# A nanobody against a Bacteroidota acetyltransferase

This site on a Bacteroidota acetyltransferase poses a mixed chemical problem. It is built mostly of loops, where small hydrophobic side chains and a tryptophan lie among polar groups and exposed backbone. A binder has to cover the greasy parts without stranding the polar ones. All structures here are predicted and all outcomes come from a computed score, with nothing measured in the lab.

Target: MWSHIGRTQISAGPRALIDIGDNTFINTGAVISSRKCIRIGSNCHIANDVVIMDDDFHDVASHTTNSGAQTIFIGNNVWLATRCIVLKGVSIGDGAVVAAGAVVTKDVPPYTLVGGVPAKPIRNIKPVEQTF

Starting nanobody: EVQLVESGGGLVQPGGSLRLSCAASGFSISGYVMAWFRQAPGKEREFVAESLSVTMAAYGASVVGRFTMSRDDSKNTVYLQMNSLRAEDTAVYYCAAILRELVGLGYDYWGQGTLVTVSS

Here is the predicted structure of the unmutated complex.
């Protein structure tokens, strides 16, 4: 998928899957690279220069079979802010927000704002109900 | 020029309620994460609440369940409803804003604050 302003890179290996749900927005410069499986739900916002990679960087040096790739699951209504990085094997729950510049190395619970390097919970998010 | 102007502070008895307003000018809050912070005398500034979007908010542990933040993007204004007020809620309350894309990196714009005093 390509943005009209810059270049978004989506790359799947020979037996890999990248599945992206309806109404998910992916901004310029994002990199989604799969050697196994990356699933992204619906109504997500993936900001500029976000990196989502399910492979193990140290396997590149060995040239051996990349058995280290682990599926990434990203739920619905997730917000991945500018330049954050999602590493292999991570599950991100519905309604989570990943702060700008964060590096996500562990699962993120639903409706949780996480940030930092490595990303840690900052606070819980409450859905806001409209009242009349 | 960007401005955030808080209002609604005052003196209130313990157990009482107040509603703070923060009117924004020079930008549309719809593109921003909006927040409330407070600072009591001699203490560091404390996170109170943030509105990540019209559908998502977050609260500090000391106020969750008692305070509710809301936003009205059409009026370019955010609100803080403060219920069940306690003496330790006495502080200057500040409105803050940051671009939505920069969520988690602190806040770029700040108001001058409005004083809330909770006292018998």

Numbering runs sequentially along each chain and follows no antibody scheme. Every swap is in the binder, and each mutant is built on and compared with the incumbent, the best design so far.

## CDR3 and the CDR2 backbone

The first mutant is p.Val103Leu + p.Gly104Asp, both in CDR3. Val103 rests against target Trp79 and Val97 and makes a backbone hydrogen bond with target Ala100, while Gly104 grazes target Ala99. The mutant underperforms in silico. Leu103 keeps the backbone bond but loses both packing partners, and Asp104 adds little contact. Leucine may have the wrong shape, or a carboxylate may sit poorly beside alanines.

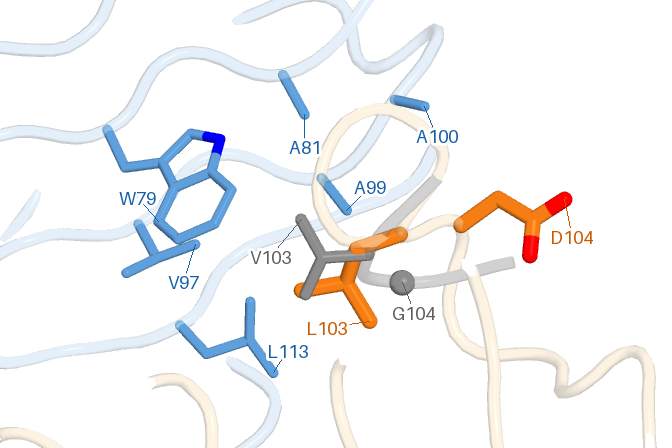
The p.Val103Leu + p.Gly104Asp swaps near target Trp79, Val97, Ala99 and Ala100, with old side chains gray, new ones orange and target residues blue. Only one of the repeated predictions is pictured each time, with dashes for its possible hydrogen bonds; the discussion ignores those that don't recur across predictions.

In p.Thr55Val + p.Val103Leu, the same CDR3 valine changes along with CDR2's Thr55, which bonds backbone to backbone with target Val128. This design is inferior by the score. Val55 preserves that bond, while Leu103 again loses target Trp79 and Val97. The repeated loss points to leucine, though it is never tested alone.

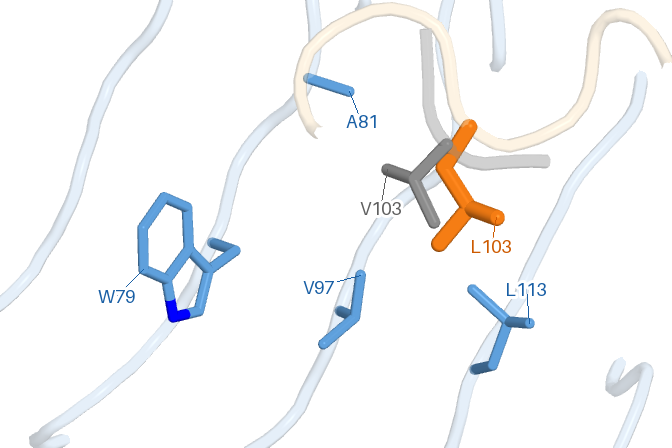
The p.Val103Leu swap beside target Trp79, Ala81, Val97 and Leu113.

Next, p.Thr55Arg + p.Val103Ile alters the same two backbone-bonding residues. The mutant ties with the incumbent, roughly, and is not kept. Both backbone bonds survive, Arg55 adds a hydrogen bond to target Gln130, and Ile103 packs against target Val97 and Leu113. Isoleucine shares valine's β-branch, which may suit this spot better than leucine's shape.

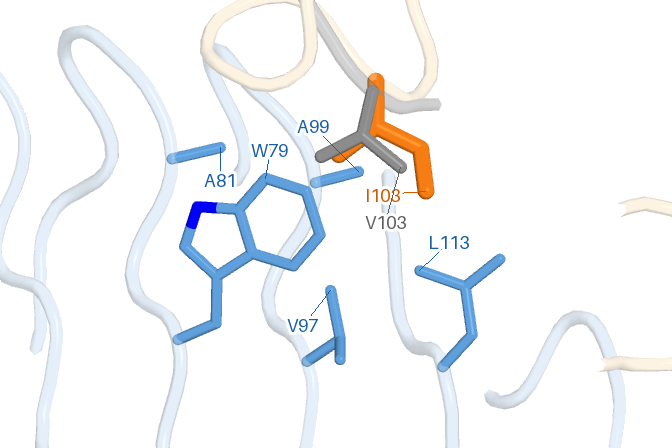
The p.Val103Ile swap among target Trp79, Val97, Ala99 and Leu113.

With p.Thr55Arg + p.Gly104Leu, the residues replaced are the backbone partner of target Val128 and the glycine skimming target Ala99. The mutant underperforms by a wide margin, and the prediction yields no reliable complex. Since Arg55 was tolerated in the previous pairing, Leu104 is the likelier cause. The loop may lack room there or need glycine's backbone freedom.

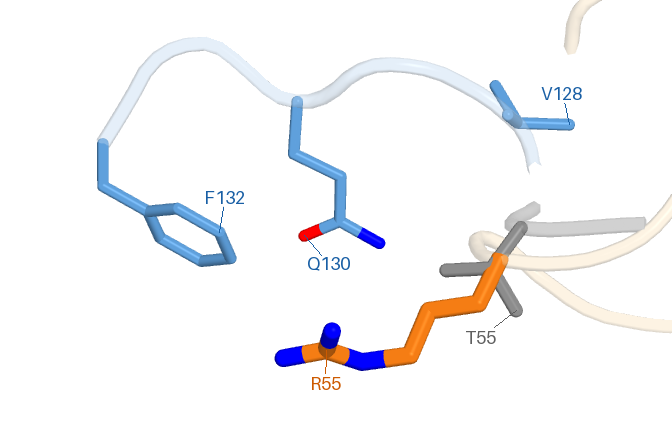
The p.Thr55Arg swap near target Val128, Gln130 and Phe132.

## The hydrophobic patch and its polar borders

The mutant p.Leu52Phe + p.Glu101Asp changes CDR2's Leu52, which leans on target Ile125, and CDR3's Glu101, which has a backbone hydrogen bond to target Thr82. It outperforms in silico and becomes the incumbent. Phe52 spans target Ile125 and Val97, although binder Met56 and Val103 lose touch with the latter. Asp101 hydrogen-bonds to target His45, packs against Ala47 and adds a backbone bond with Thr82. The ring plausibly fills the patch while the shorter acid seats the loop, but their shares cannot be separated.

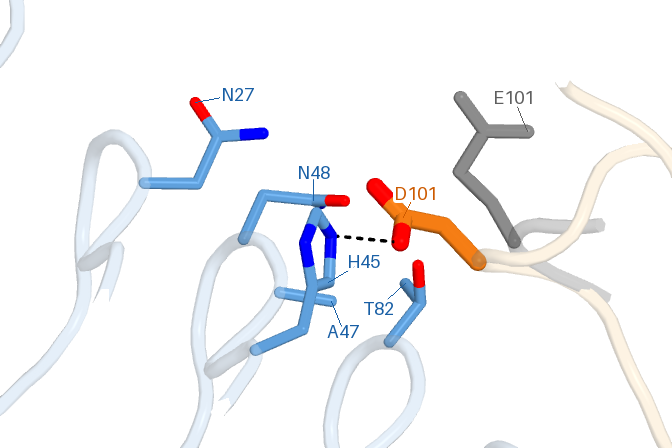
The p.Glu101Asp swap near target Asn27, His45, Ala47 and Thr82.

In CDR2, p.Glu50Gly + p.Phe52Asn replaces Glu50, which forms a salt bridge with target Arg123, and the ring lying on target Val97 and Ile125. The result is far inferior by the score, with no dependable binding pose. Glycine cannot pair with arginine, and asparagine puts a polar amide on a greasy surface. Either could be enough.

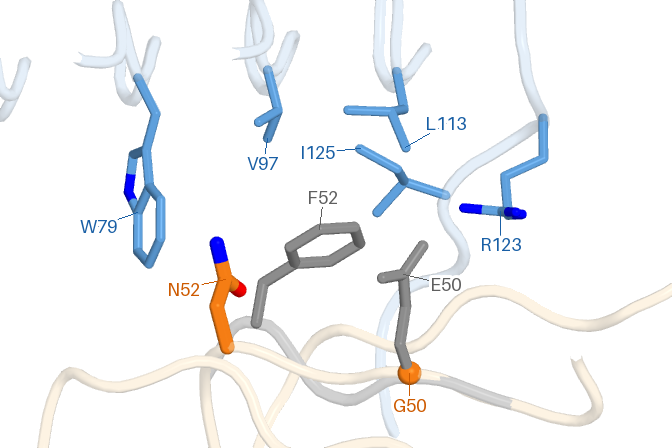
The p.Glu50Gly + p.Phe52Asn swaps laid onto the earlier design's pose, near target Val97, Arg123 and Ile125.

The CDR3 pair p.Arg100Lys + p.Asp101Glu preserves both charges. Arg100 lies against target Trp79, and Asp101 engages target His45, Ala47 and Thr82. In silico, the mutant underperforms. Lys100 still touches the tryptophan, and Glu101 bonds to target Asn27 and His45 while giving up one backbone bond to Thr82. The contacts explain little, but arginine's flat guanidinium may suit the indole better, or the shorter acid may hold the backbone better.

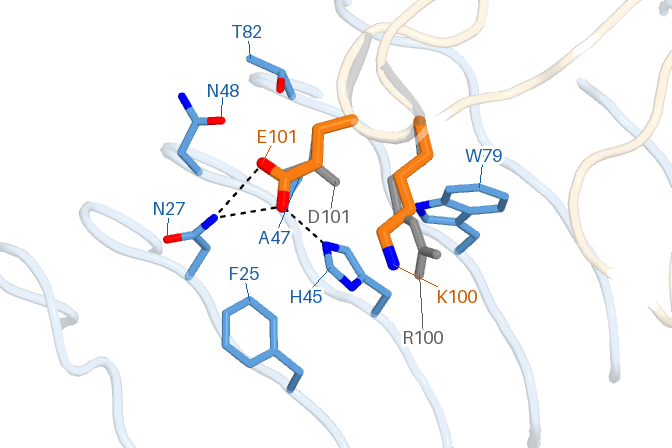
The p.Arg100Lys + p.Asp101Glu swaps near target Asn27, His45, Trp79 and Thr82.

Back in CDR2, p.Val54Gly + p.Met56Leu changes a valine that just brushes target Val128 and a methionine packed on target Ile125. The score ranks this mutant inferior. Leu56 keeps that contact and adds target Tyr111, so lost packing is no evident explanation. Glycine at 54 may loosen the loop, or branched leucine may adapt less well than methionine.

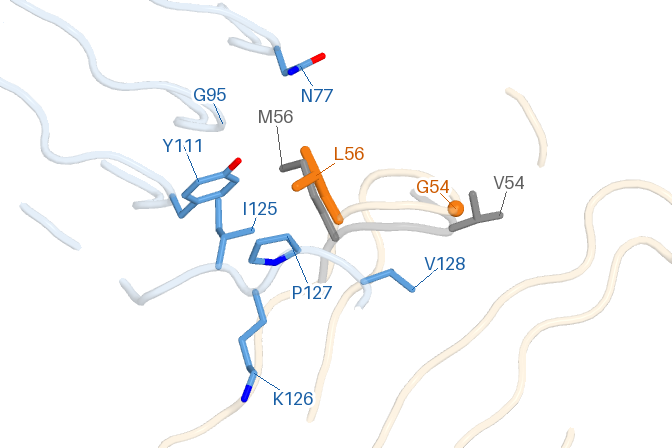
The p.Val54Gly + p.Met56Leu swaps near target Tyr111, Ile125 and Val128.

In p.Asp101Ser + p.Leu102Ile, both original residues contact target Thr82, and the aspartate also reaches target His45 and Ala47. This mutant underperforms the incumbent in silico. Ile102 still packs on the threonine and Ser101 retains the backbone bonds, but the histidine and alanine contacts disappear. Serine is probably too short to reach them.

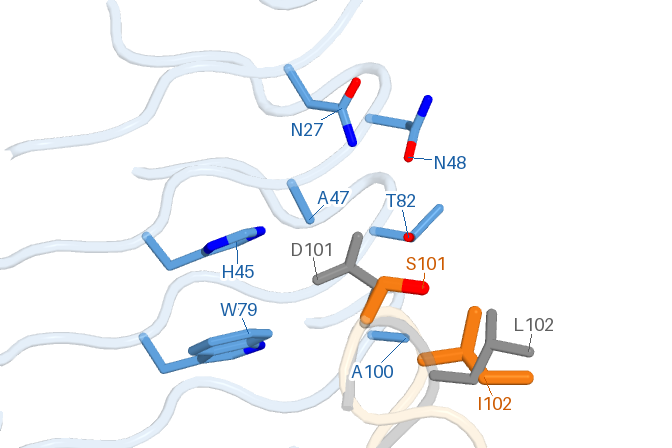
The p.Asp101Ser + p.Leu102Ile swaps near target His45, Ala47 and Thr82.

The pair p.Phe52His + p.Gly104Phe alters the ring covering target Val97 and Ile125 and the glycine beside target Ala99. It proves greatly inferior by the score, and no trustworthy pose emerges. Histidine is smaller and more polar than phenylalanine, while bulk at 104 has already accompanied one such failure. Both swaps are suspect.

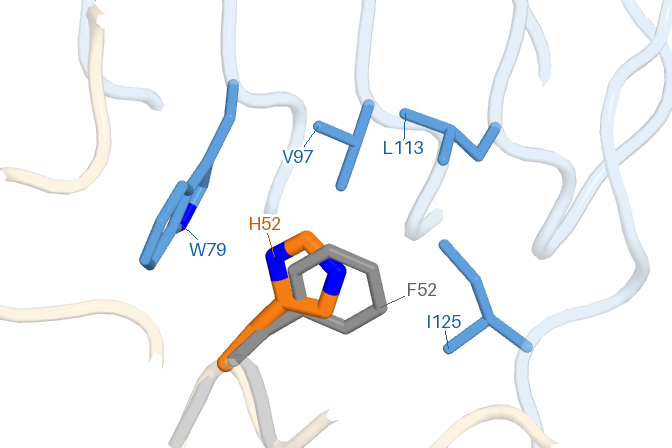
The p.Phe52His swap laid onto the earlier design's pose, near target Trp79, Val97, Leu113 and Ile125.

With p.Thr55Pro + p.Asp101Gly, the swaps fall on the backbone partner of target Val128 and the acid bonded to target His45 and Thr82. The mutant underperforms severely, leaving its placement on the target uncertain. Proline lacks an amide hydrogen and constrains the backbone, while glycine removes the carboxylate and adds flexibility. Anchors in both loops may be disturbed.

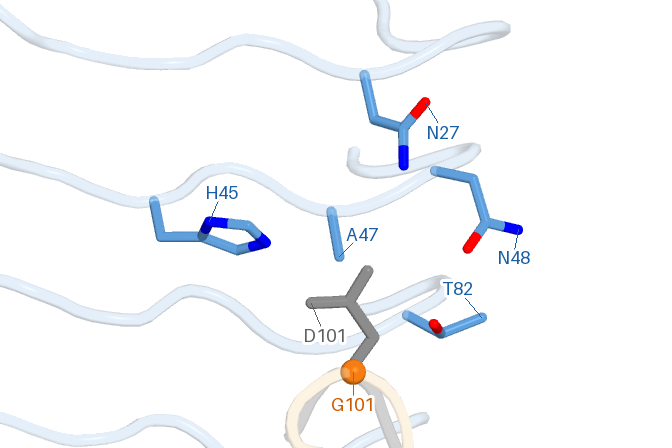
The p.Asp101Gly swap laid onto the earlier design's pose, near target His45, Ala47 and Thr82.

## The rim and the loop contacts

Further along CDR3, p.Gly106Asp + p.Asp108Ala changes two residues with no consistent target contact. The mutant is superior by the score and takes over as incumbent. Neither new residue makes steady contact either, so the interface does not explain the gain. Moving the negative charge and replacing a glycine may favor the loop's bound shape.

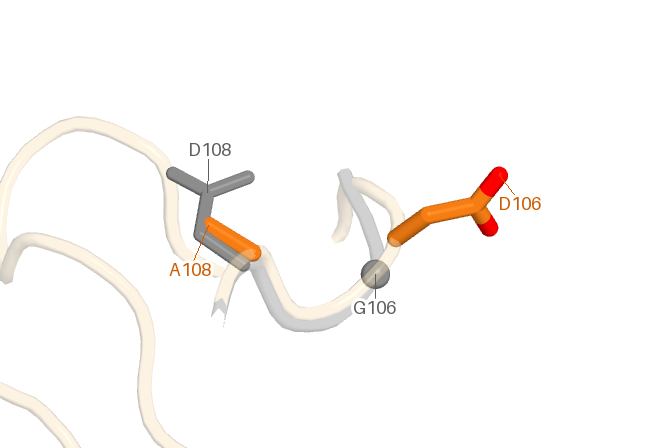
The p.Gly106Asp + p.Asp108Ala swaps, with no target residue close enough to be drawn.

In p.Val33Asp + p.Ala58Gly, CDR1's Val33 starts out against target Trp79 and CDR2's Ala58 against target Arg123. This design outperforms in silico and is carried forward as the incumbent. Asp33 has no lasting target contact, and Gly58 only skims target Asn124 and Ile125. However, binder Glu50 gains packing on target Ile125, and binder Met56 gains target Tyr111 and Lys126, which binder Tyr59 releases. Removing the methyl at 58 may let CDR2 settle differently, though Asp33 could also contribute.

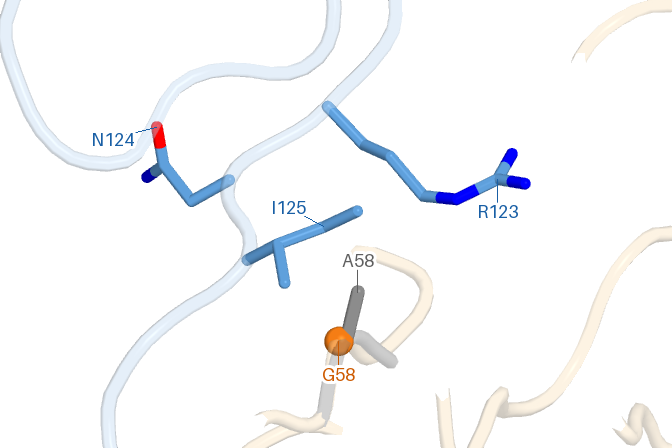
The p.Ala58Gly swap beside target Arg123, Asn124 and Ile125.

The CDR3 mutant p.Val103Asp + p.Tyr107Phe replaces a valine now held by its backbone bond to target Ala100 and a tyrosine in slight contact with target Arg123. By the score it is far inferior, and the model finds no convincing pose. Placing a charge in the largely nonpolar surroundings of 103 seems costlier than losing a peripheral hydroxyl, but the two are not tested apart.

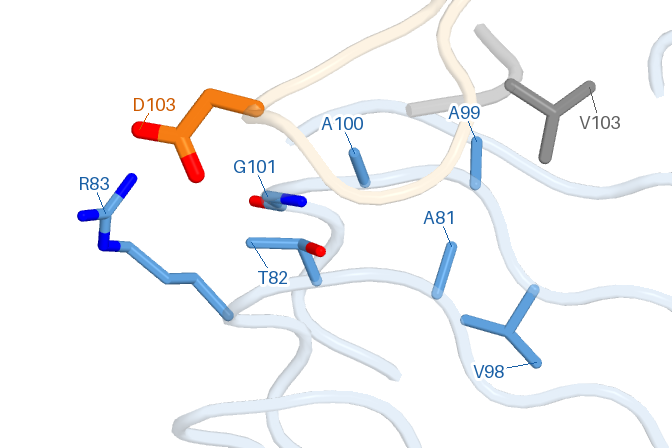
The p.Val103Asp swap laid onto the earlier design's pose, near target Ala81, Thr82, Ala99 and Ala100.

In p.Met56Tyr + p.Gly104Ile, the methionine is nestled among target Tyr111, Ile125, Lys126 and Pro127, and the glycine grazes target Ala99. The mutant underperforms heavily in silico, without a credible docked arrangement. A rigid ring may not fit where methionine bends, and isoleucine again brings bulk to 104.

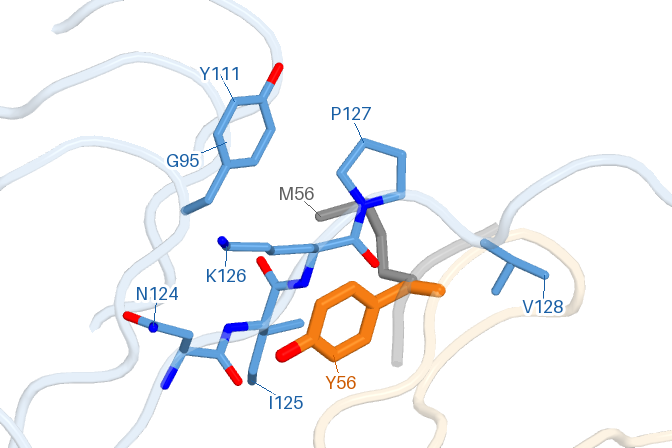
The p.Met56Tyr swap laid onto the earlier design's pose, near target Tyr111, Ile125, Lys126 and Pro127.

## The resulting complex

The best design overall carries p.Val33Asp + p.Leu52Phe + p.Ala58Gly + p.Glu101Asp + p.Gly106Asp + p.Asp108Ala. It far outperforms the start in silico, and its interface is predicted with confidence.

Final nanobody: EVQLVESGGGLVQPGGSLRLSCAASGFSISGYDMAWFRQAPGKEREFVAESFSVTMAGYGASVVGRFTMSRDDSKNTVYLQMNSLRAEDTAVYYCAAILRDLVGLDYAYWGQGTLVTVSS

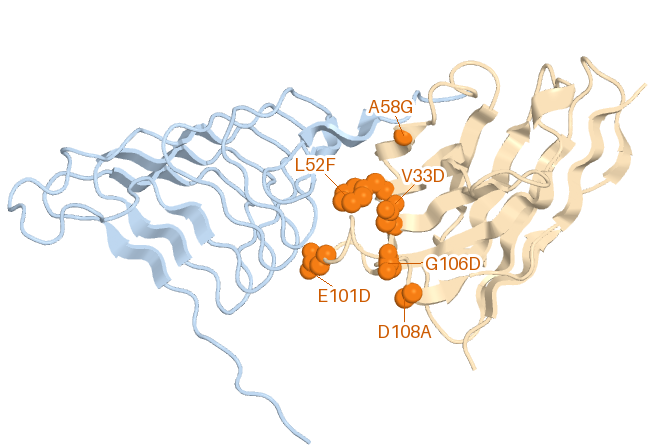
The whole final complex, with the target pale blue, the binder pale orange and side chains that differ from the start as orange spheres.

## What this target wants

The predictions favor a binder anchored through its backbone, with positions 55 and 57 bonding to target Val128 and Lys126, and positions 101 and 103 to target Thr82 and Ala100.

In CDR2, they favor an acid at 50 for target Arg123, which framework Phe47 also touches. Position 52 suits a hydrophobic ring, lying on target Trp79 and Val97 in the final model. Flexible methionine at 56 fits among target Tyr111 and Ile125 through Pro127.

In CDR3, the preferred arrangement is Arg100 against target Trp79, a short acid at 101 bonding to target His45 and Trp79, and a β-branched hydrophobe at 103. Binder Leu102 and Leu105 cover target Thr82 and Ala100. Binder Asp33, Gly58, Asp106 and Ala108 accompany gains that may be indirect.

Because every swap comes paired, the cautions are inferences. The predictions argue most consistently against replacing binder Gly104, especially with a bulky residue. They also discourage losing the acid at 50 or 101, polar residues at 52, proline at 55, tyrosine at 56, and leucine or aspartate at 103.